The starting design is an antibody Fv that sits against the FAD-binding domain of human dual oxidase 1, covering a long loop and the helices beside it. All structures here are models, and the binding outcomes are predictions drawn from them rather than measurements.

Target sequence: RKKVEISVVKAELLPSGVTHLRFQRPQGFEYKSGQWVRIACLALGTTEYHPFTLTSAPHEDTLSLHIRAAGPWTTRLREIYSAPTGDRCARYPKLYLDGPFGEGHQE

Starting design: VH: EVQLVQSGAEVKKPGESLKISCKGSGYTSNYFYAGWVRQMPGKGLEWMGDIFIVEEDTYYSEKFKVQVTISADKSISTAYLQWSSLKASDTAMYYCARSTPFKMTLFAYWGQGTLVTVSS VL: DIVMTQTPLSLSVTPGQPASISCRSSQSLEYKGGRNLLHWYLQKPGQSPQLLIYEASNRAEGVPDRFSGSGSGTDFTLKISRVEAEDVGVYYCMQSLGSEFTFGQGTKVEIK

Predicted complex (target, then binder):
């Protein structure tokens, strides 16, 4: 597996500081329920990767994450995906995905 | 710190071409719009257009879209404003401005301005 | 495109007194989540414009709290609670809701 650039297809700002991101599934990407990934967002001006458990099911055509704004990076991530675009086309920042990692859940 | 440095003042004759530049520094991301704003002597501010650096998509004011070309070279963090044939009425101060990834449609940073004088 | 109209176009203020500038748009500037894409800039004599207020009511970093913005939809106001000598210049509202951005005509603020 390789680190890949992925397109965000939907961003939702949920209550309690949760950011729901849904993004393109990389070609050939396979995972089990409970596995996690690392993501980076270069639009933030950093190359840091941060780990999150996938919240989509393994059979879904797209992947999802639910990211709580618990620290500076996740707070900035939430802020950038909420940036207003007015009448112009929404330009979701791209992510870089590394993974999957972990044992997963067989259930 | 984000800084925008524009190319120097220009004195030109009608019919000549011109390309002015705006070089940015202090940014760690290309995820922003770079725009151009005209101010004619003694007049207000006019948005001319801008470019989304990452995708090189441009937006133009209807007033200016056939008169100028906006472009960028993201490898050197520079945006350009270009005329193919200047007119005396192009005499003005030209500012560049940039947004940030967090405020995409908001010009938060401004260059020092480039004075263009076109005399017949 | 969206027309922005400022009133007054010129304002002469005694130092320490309040000032108020109105900006009206030809269309609502309300974006999703109740955010209004209306911003205020100050251009001091001989300088580049500088951002004062973004999204109607948020002060930009470093802007004194004597500056405040309010309003929604089509009607917006910039207030200076006590005008100081360094506040002289031309104030512009600008909308970024449309794909084409537009400025108001400007309001020149002077000390008398």
């Amino acid at each position: 597996r390789k680190k890949v650039e992925i397109s965000v297809v939907k961003a939702e700002l949920l209550p309690s500081g949760v950011t729901h991101l849904r993004f393109q599934r990389p070609q050939g990407f396979e995972y089990k329920s409970g596995q996690w990934v690392r993501i980076a967002c270069l639009a933030l001006g950093t190359t840091e990767y941060h780990p999150f458990t996938l919240t989509s099911a393994p059979h879904e055509d797209t992947l999802s994450l639910h990211i709580r704004a618990a620290g500076p990076w996740t707070t900035r991530l939430r802020e950038i995906y909420s940036a207003p675009t007015g009448d112009r086309c929404a330009r979701y920042p791209k992510l870089y995905l590394d993974g999957p990692f972990g044992e997963g859940h067989q259930e | 710190e984000v800084q925008l440095v524009q190319s120097g003042a220009e004195v030109k004759k009608p019919g000549e071409s011109l390309k002015i530049s705006c070089k940015g520094s202090g940014y760690t991301s290309n995820y922003f719009y770079a725009g151009w704003v005209r101010q004619m002597p003694g007049k207000g501010l006019e948005w001319m257009g801008d470019i989304f650096i990452v995708e090189e998509d441009t937006y133009y004011s209807e007033k200016f879209k056939v008169q100028v070309t906006i472009s960028a070279d993201k490898s050197i963090s520079t945006a350009y404003l270009q005329w193919s044939s200047l007119k005396a009425s192009d005499t003005a101060m030209y500012y560049c401005a940039r947004s940030t990834p967090f405020k995409m449609t908001l010009f938060a940073y401004w260059g020092q301005g480039t004075l263009v004088t076109v005399s017949s | 495109d969206i027309v922005m109209t400022q009133t007054p176009l010129s304002l002469s203020v005694t130092p320490g007194q309040p000032a108020s500038i109105s900006c009206r748009s030809s269309q609502s500037l309300e974006y999703k989540g109740g955010r209004n894409l209306l911003h205020w800039y100050l251009q001091k004599p001989g300088q580049s414009p500088q951002l004062l207020i973004y999204e109607a009511s948020n002060r930009a970093e470093g802007v004194p709290d004597r500056f405040s913005g309010s309003g929604s939809g089509t009607d917006f106001t910039l207030k200076i609670s006590r005008v100081e000598a360094e506040d002289v210049g031309v104030y512009y509202c600008m909308q970024s809701l449309g794909s084409e951005f537009t400025f108001g005509q400007g309001t020149k603020v002077e000390i008398k």

Numbering runs sequentially along each chain. Binder residues are marked heavy or light, and all others belong to the target. Heavy Phe102 rests on the helical residues Leu44, Arg76, Glu79 and Ile80. Along the target loop, light Tyr31 covers Pro84 to Gly86, while Arg88 and Arg91 lie against aromatic rings and pair with heavy Asp50 and heavy Asp57, respectively.

Mutant 1 changes heavy valine 54 to aspartate and heavy methionine 104 to arginine. The valine has no lasting contact, and the methionine grazes Ala83 and Pro84. For this pair, predicted binding to the target is higher. Heavy Arg104 hydrogen-bonds to the backbone of Ile80 and Arg91, heavy Asp54 approaches Lys94, and heavy Glu55 gains a salt bridge to that lysine. Either the backbone bonds or the better charge match could be responsible. This mutant becomes the current lead.

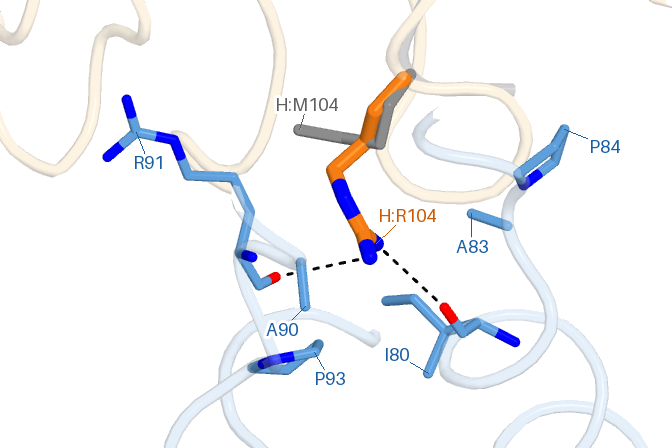
Heavy methionine 104 (gray) to arginine (orange), with target residues including Ile80 and Arg91 in blue. These views use one predicted model apiece and draw its polar contacts as dashes; the text follows the consensus of the predictions, so the two can differ.

Mutant 2 changes heavy tyrosine 31 to phenylalanine, light serine 99 to threonine and light phenylalanine 101 to tyrosine. The heavy tyrosine lies against Ala43, Tyr92 and Pro93, and both light residues meet Arg88. With these mutations engineered in, the target is predicted to find the binder a far looser partner. No reliable pose emerges, so contacts cannot explain the loss.

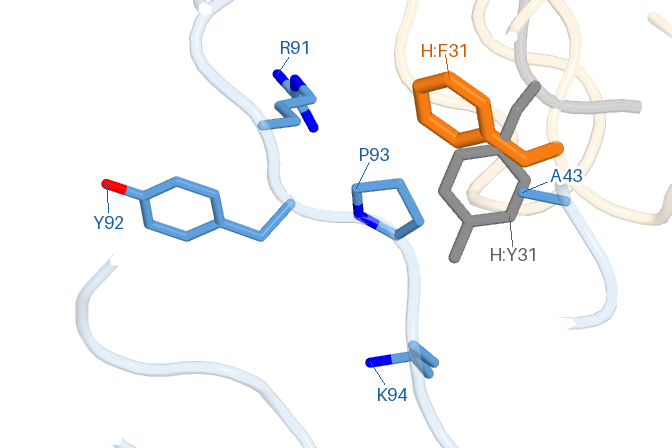
Heavy tyrosine 31 to phenylalanine, with target Ala43, Tyr92 and Pro93.

Mutant 3 combines heavy threonine 28 to isoleucine with light serine 99 to threonine. Heavy Thr28 skims Leu42, Leu44 and Gly45, and the serine's backbone bonds to Arg88. In the model, the pair renders the binder far less sticky toward the target. Its placement becomes uncertain, and neither mutation can be blamed alone.

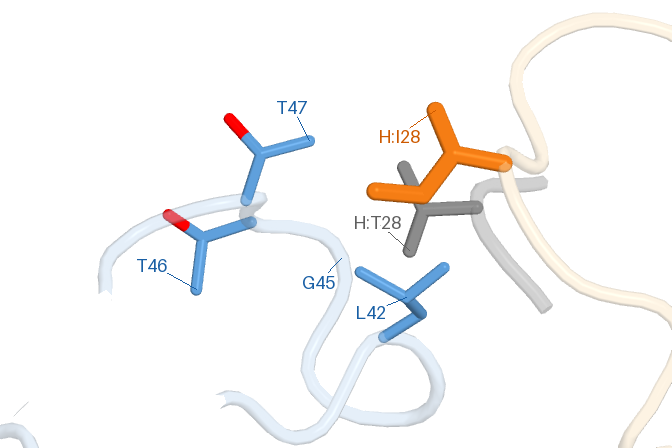
Heavy threonine 28 to isoleucine, with target Leu42 and Gly45 and the old binder overlaid on the new pose.

Mutant 4 pairs heavy threonine 28 to isoleucine, beside Gly45, with heavy tyrosine 59 to lysine. The tyrosine rests on Arg88 and bonds to the backbone of Cys89. For this combination, computed binding is far lower. A lysine near Arg88 might be repelled, but there is no dependable pose to support that idea.

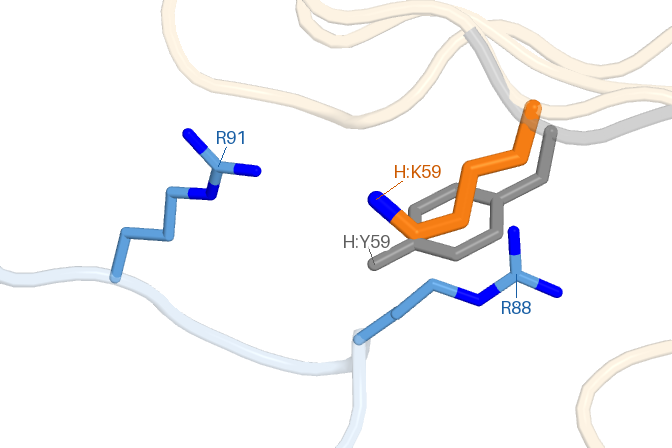
Heavy tyrosine 59 to lysine, with target Arg88 and Arg91 and the old binder overlaid on the new pose.

Mutant 5 changes heavy phenylalanine 102 to methionine, on the helical patch, and light leucine 97 to lysine, where the main chain bonds to that of Asp87. The target is expected to find this binder an essentially unchanged partner. The lysine adds a salt bridge to Asp87, but the methionine misses Leu44, and backbone bonds to Arg91 and Ser82 disappear elsewhere. Gains and losses may cancel, and the current lead stands.

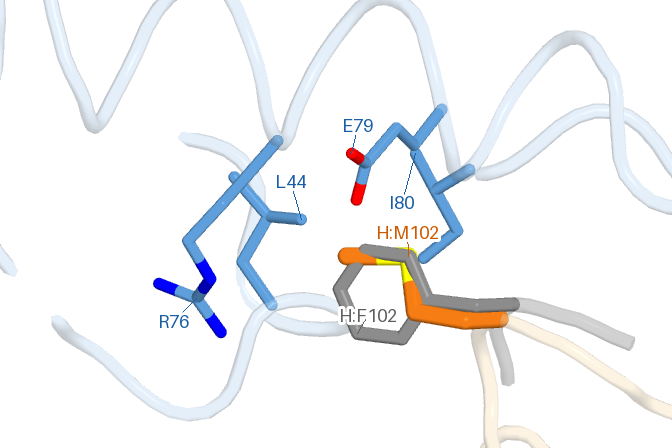
Heavy phenylalanine 102 to methionine, with target Leu44, Arg76, Glu79 and Ile80.

Mutant 6 changes heavy tyrosine 31 to phenylalanine, against Ala43, Tyr92 and Pro93, and heavy arginine 104 to aspartate, where the arginine holds the backbone of Ile80 and Arg91. As modelled, these render the binder far less sticky, and no trustworthy pose results. Aspartate cannot donate hydrogen bonds to backbone carbonyls, although that alone need not account for so large a loss.

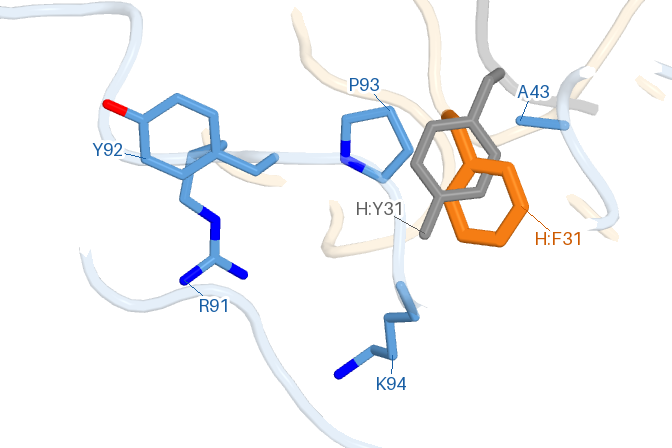
Heavy tyrosine 31 to phenylalanine, with target Ala43 and Arg91 through Lys94.

Mutant 7 changes heavy threonine 28 to isoleucine, heavy tyrosine 31 to phenylalanine, heavy arginine 104 to leucine and light phenylalanine 101 to leucine. The old residues' partners include Gly45, Pro93, Ile80 and Arg88, respectively. For this set, predicted binding is lower. Heavy Ile28 spreads over Leu42 and Gly45 to Thr47, and heavy Phe31 adds Arg91. However, heavy Leu104 touches Arg91 without hydrogen bonding, and light Leu101 scarcely reaches Arg88. The added packing apparently fails to repay these and other losses.

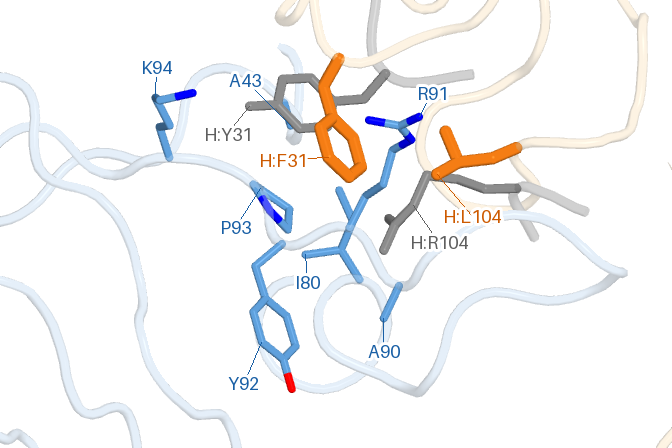
Heavy tyrosine 31 to phenylalanine and heavy arginine 104 to leucine, with target Ala43, Ile80, Arg91 and Pro93.

Mutant 8 changes heavy tyrosine 31 to phenylalanine, heavy aspartate 57 to glycine and heavy arginine 104 to glutamine. The tyrosine covers Pro93, while the aspartate and arginine hold Arg91 by its side chain and backbone. With these built in, the target is predicted to find a much looser partner. Disturbing both holds on Arg91 may matter in this background, but the pose is too uncertain to tell.

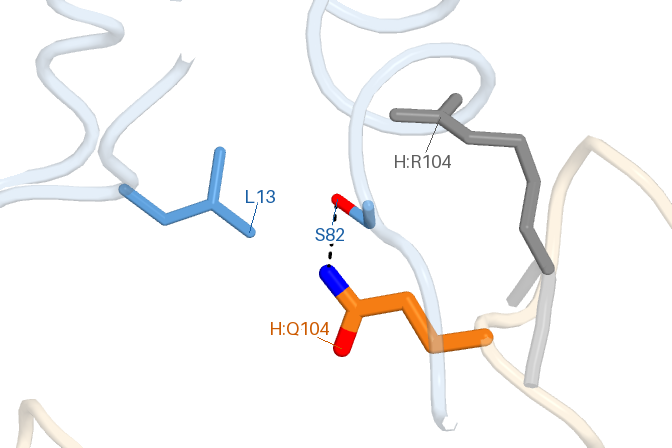
Heavy arginine 104 to glutamine, with target Leu13 and Ser82 and the old binder overlaid on the new pose.

Mutant 9 changes heavy arginine 104 to valine and light arginine 35 to threonine. Both arginines bond to target backbone, the light one at Ser82 while also leaning on Pro84. In the model, the mutations leave the binder less sticky. The valine only brushes Ala83 to Thr85, and the threonine only Pro84. These short side chains probably lack the reach to replace the lost contacts.

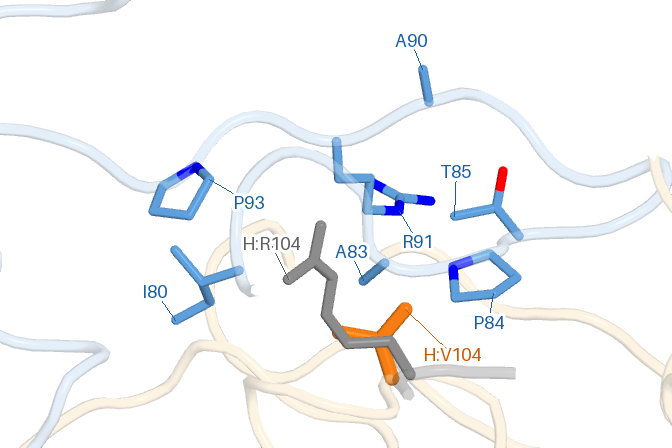
Heavy arginine 104 to valine, with target Ile80, Ala83, Pro84 and Thr85.

Mutant 10 changes heavy serine 29 to arginine and light tyrosine 31 to serine. The old serine bonds to the backbone of Ala43, and the tyrosine covers Pro84 and Gly86 while bonding to Thr85. For this pair, computed binding is slightly lower. Light Ser31 hardly meets Pro84, whereas heavy Arg29 lies on Leu42 and bonds to its backbone, perhaps partly offsetting the missing ring.

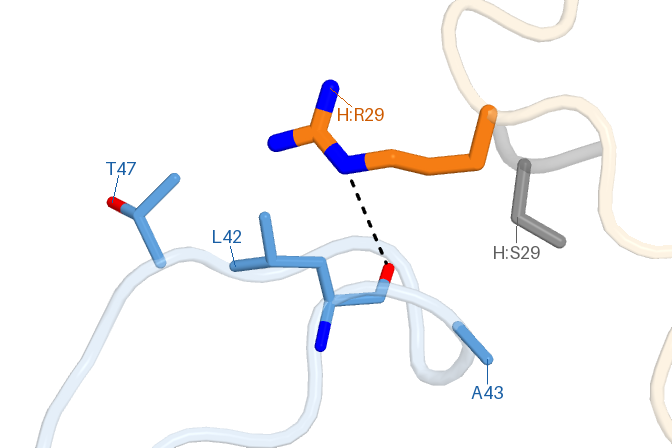
Heavy serine 29 to arginine, with target Leu42, Ala43 and Thr47.

Mutant 11 changes heavy tyrosine 31 to phenylalanine, heavy aspartate 57 to threonine, heavy phenylalanine 107 to tyrosine and light arginine 35 to lysine. Heavy Phe107 has no stable contact, and the others engage Pro93, Arg91 and Ser82, respectively. The target is expected to find this partner about as tight as before. Heavy Phe31 adds packing against Arg91, heavy Thr57 touches Arg91 without a salt bridge, and light Lys35 keeps Pro84 but releases Ser82. The extra packing may balance the lost bonds. Mutant 1 remains the current lead.

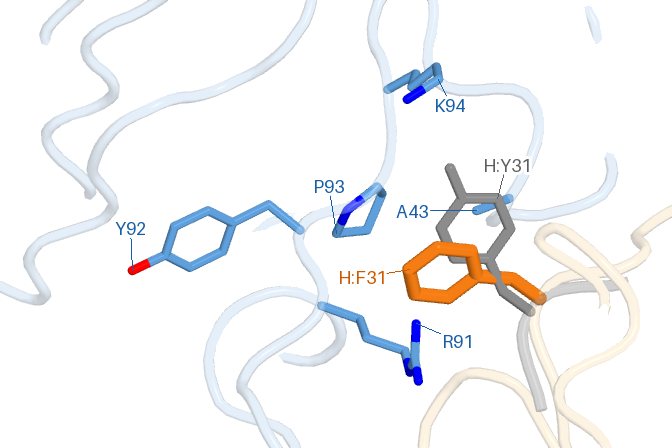
Heavy tyrosine 31 to phenylalanine, with target Ala43, Arg91, Tyr92 and Pro93.

Mutant 12 changes light glycine 33 to asparagine, light serine 99 to threonine and light phenylalanine 101 to tryptophan. The glycine has no regular partner, and the other two meet Arg88. As modelled, these render the binder stickier. Light Thr99 keeps the backbone bond and adds packing against Asp87 and Arg88, light Trp101 lies on Arg88, and light Asn33 stays free. A snugger enclosure of Arg88 is the likely reason, though the threonine also appears in two poor mutants and cannot take sole credit. All three mutations join the current lead.

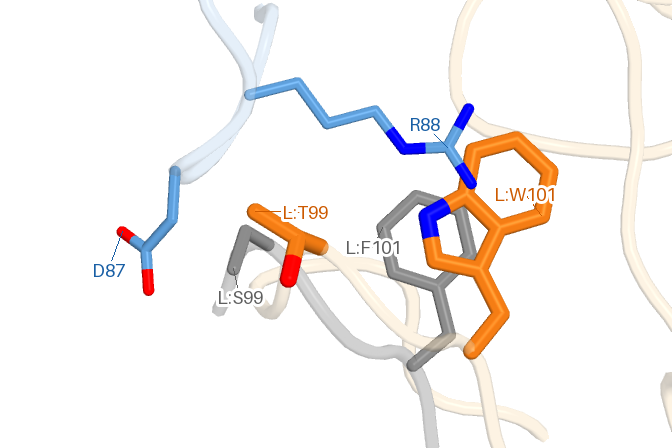
Light serine 99 to threonine and light phenylalanine 101 to tryptophan, with target Asp87 and Arg88.

Mutant 13 changes heavy threonine 28 to isoleucine and heavy tyrosine 31 to phenylalanine. The threonine now rests on Gly45, and the tyrosine touches Ala43 and Pro93 and bonds to the backbone of Arg91. For this pair, predicted binding is steady. The isoleucine adds Leu42 and Thr46, and the phenylalanine trades the hydrogen bond for packing against Arg91 and Tyr92. With backbone bonds to Ala43 and Ser82 also lost, the exchange seems even, and it is not kept.

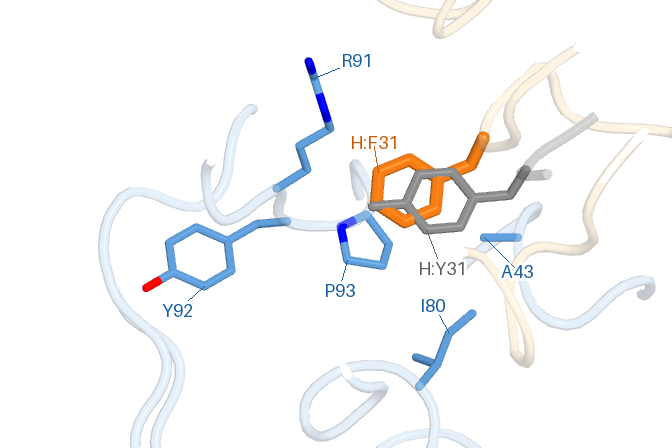
Heavy tyrosine 31 to phenylalanine, with target Ala43, Ile80, Arg91 and Pro93.

Mutant 14 again changes heavy threonine 28 to isoleucine and heavy tyrosine 31 to phenylalanine, adding heavy glutamate 55 to aspartate and light glycine 98 to lysine. The glutamate bridges Arg91 and Lys94, and the glycine grazes Asp87 and Arg88. With all four engineered in, the target is predicted to find a slightly tighter partner. Light Lys98 forms a salt bridge with Asp87, heavy Asp55 keeps only the bridge to Arg91, and heavy Arg104 recovers an Arg91 backbone bond lost in mutant 12. Since the first two mutations are neutral as a pair, the gain probably involves one or both charged residues. All four are carried forward.

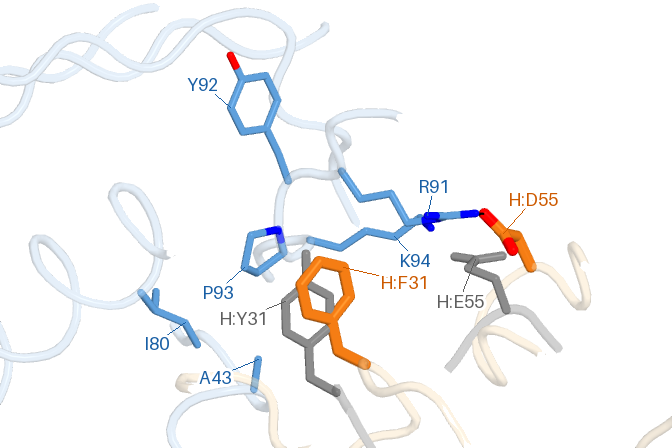
Heavy tyrosine 31 to phenylalanine and heavy glutamate 55 to aspartate, with target Arg91, Pro93 and Lys94.

Mutant 15 changes, all in the heavy chain, aspartate 54 to glutamate, aspartate 57 to valine, arginine 104 to aspartate and alanine 108 to valine. The aspartates pair with Lys94 and Arg91, the arginine holds the backbone of Ile80 and Arg91, and the alanine has no lasting contact. In the model, the binder is about as sticky as before. Heavy Glu54 keeps Lys94 but nears the like-charged Glu5, heavy Val57 and heavy Asp104 make only glancing contact, and heavy Val108 remains clear. The contacts do not explain this tolerance, and the mutations are not kept.

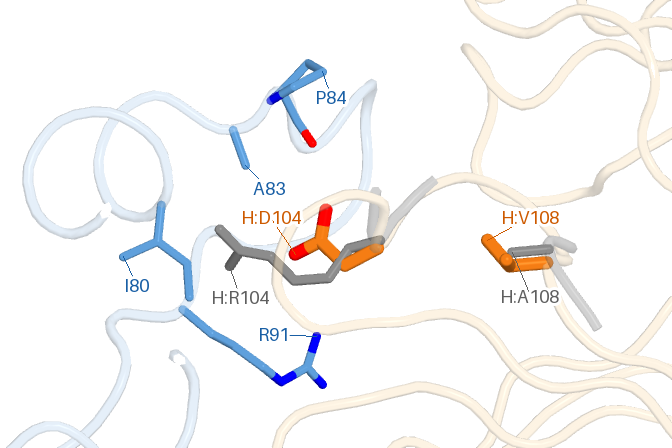
Heavy arginine 104 to aspartate and heavy alanine 108 to valine, with target Ile80, Ala83, Pro84 and Arg91.

The best design is mutant 14, which also carries the mutations of mutants 1 and 12. Its interface is modelled with confidence, and its predicted binding is far better than that of the starting design.

Final design: VH: EVQLVQSGAEVKKPGESLKISCKGSGYISNFFYAGWVRQMPGKGLEWMGDIFIDDEDTYYSEKFKVQVTISADKSISTAYLQWSSLKASDTAMYYCARSTPFKRTLFAYWGQGTLVTVSS VL: DIVMTQTPLSLSVTPGQPASISCRSSQSLEYKNGRNLLHWYLQKPGQSPQLLIYEASNRAEGVPDRFSGSGSGTDFTLKISRVEAEDVGVYYCMQSLKTEWTFGQGTKVEIK

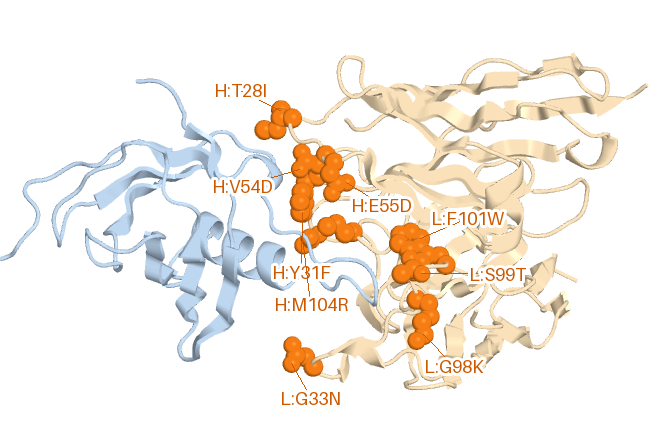
The final complex, with the target pale blue, the binder pale orange and side chains that differ from the start as orange spheres.

The predictions favor a binder that complements the target's charged loop. Arg88 suits a carboxylate, heavy Asp50, among rings that can lie along its side chain: heavy Tyr33, heavy Tyr59 and light Trp101. Arg91 and Lys94 suit acids at heavy 54, 55 and 57, although the last can be spared in some combinations, and Asp87 suits a lysine at light 98. Aromatic residues at heavy 31 and light 31 cover Pro93 and Pro84, and a large hydrophobic residue at heavy 102 covers the helical patch.

Arginine is the safest choice at heavy 104, where it reaches target backbone, since every mutant replacing it fares worse except mutant 15. The predictions also discourage giving up the rings at heavy 59, light 31 or light 101, and show no gain from extra hydrophobicity at heavy 28 and 31 alone. Because every mutation is tested alongside others, each preference may depend on the surrounding sequence.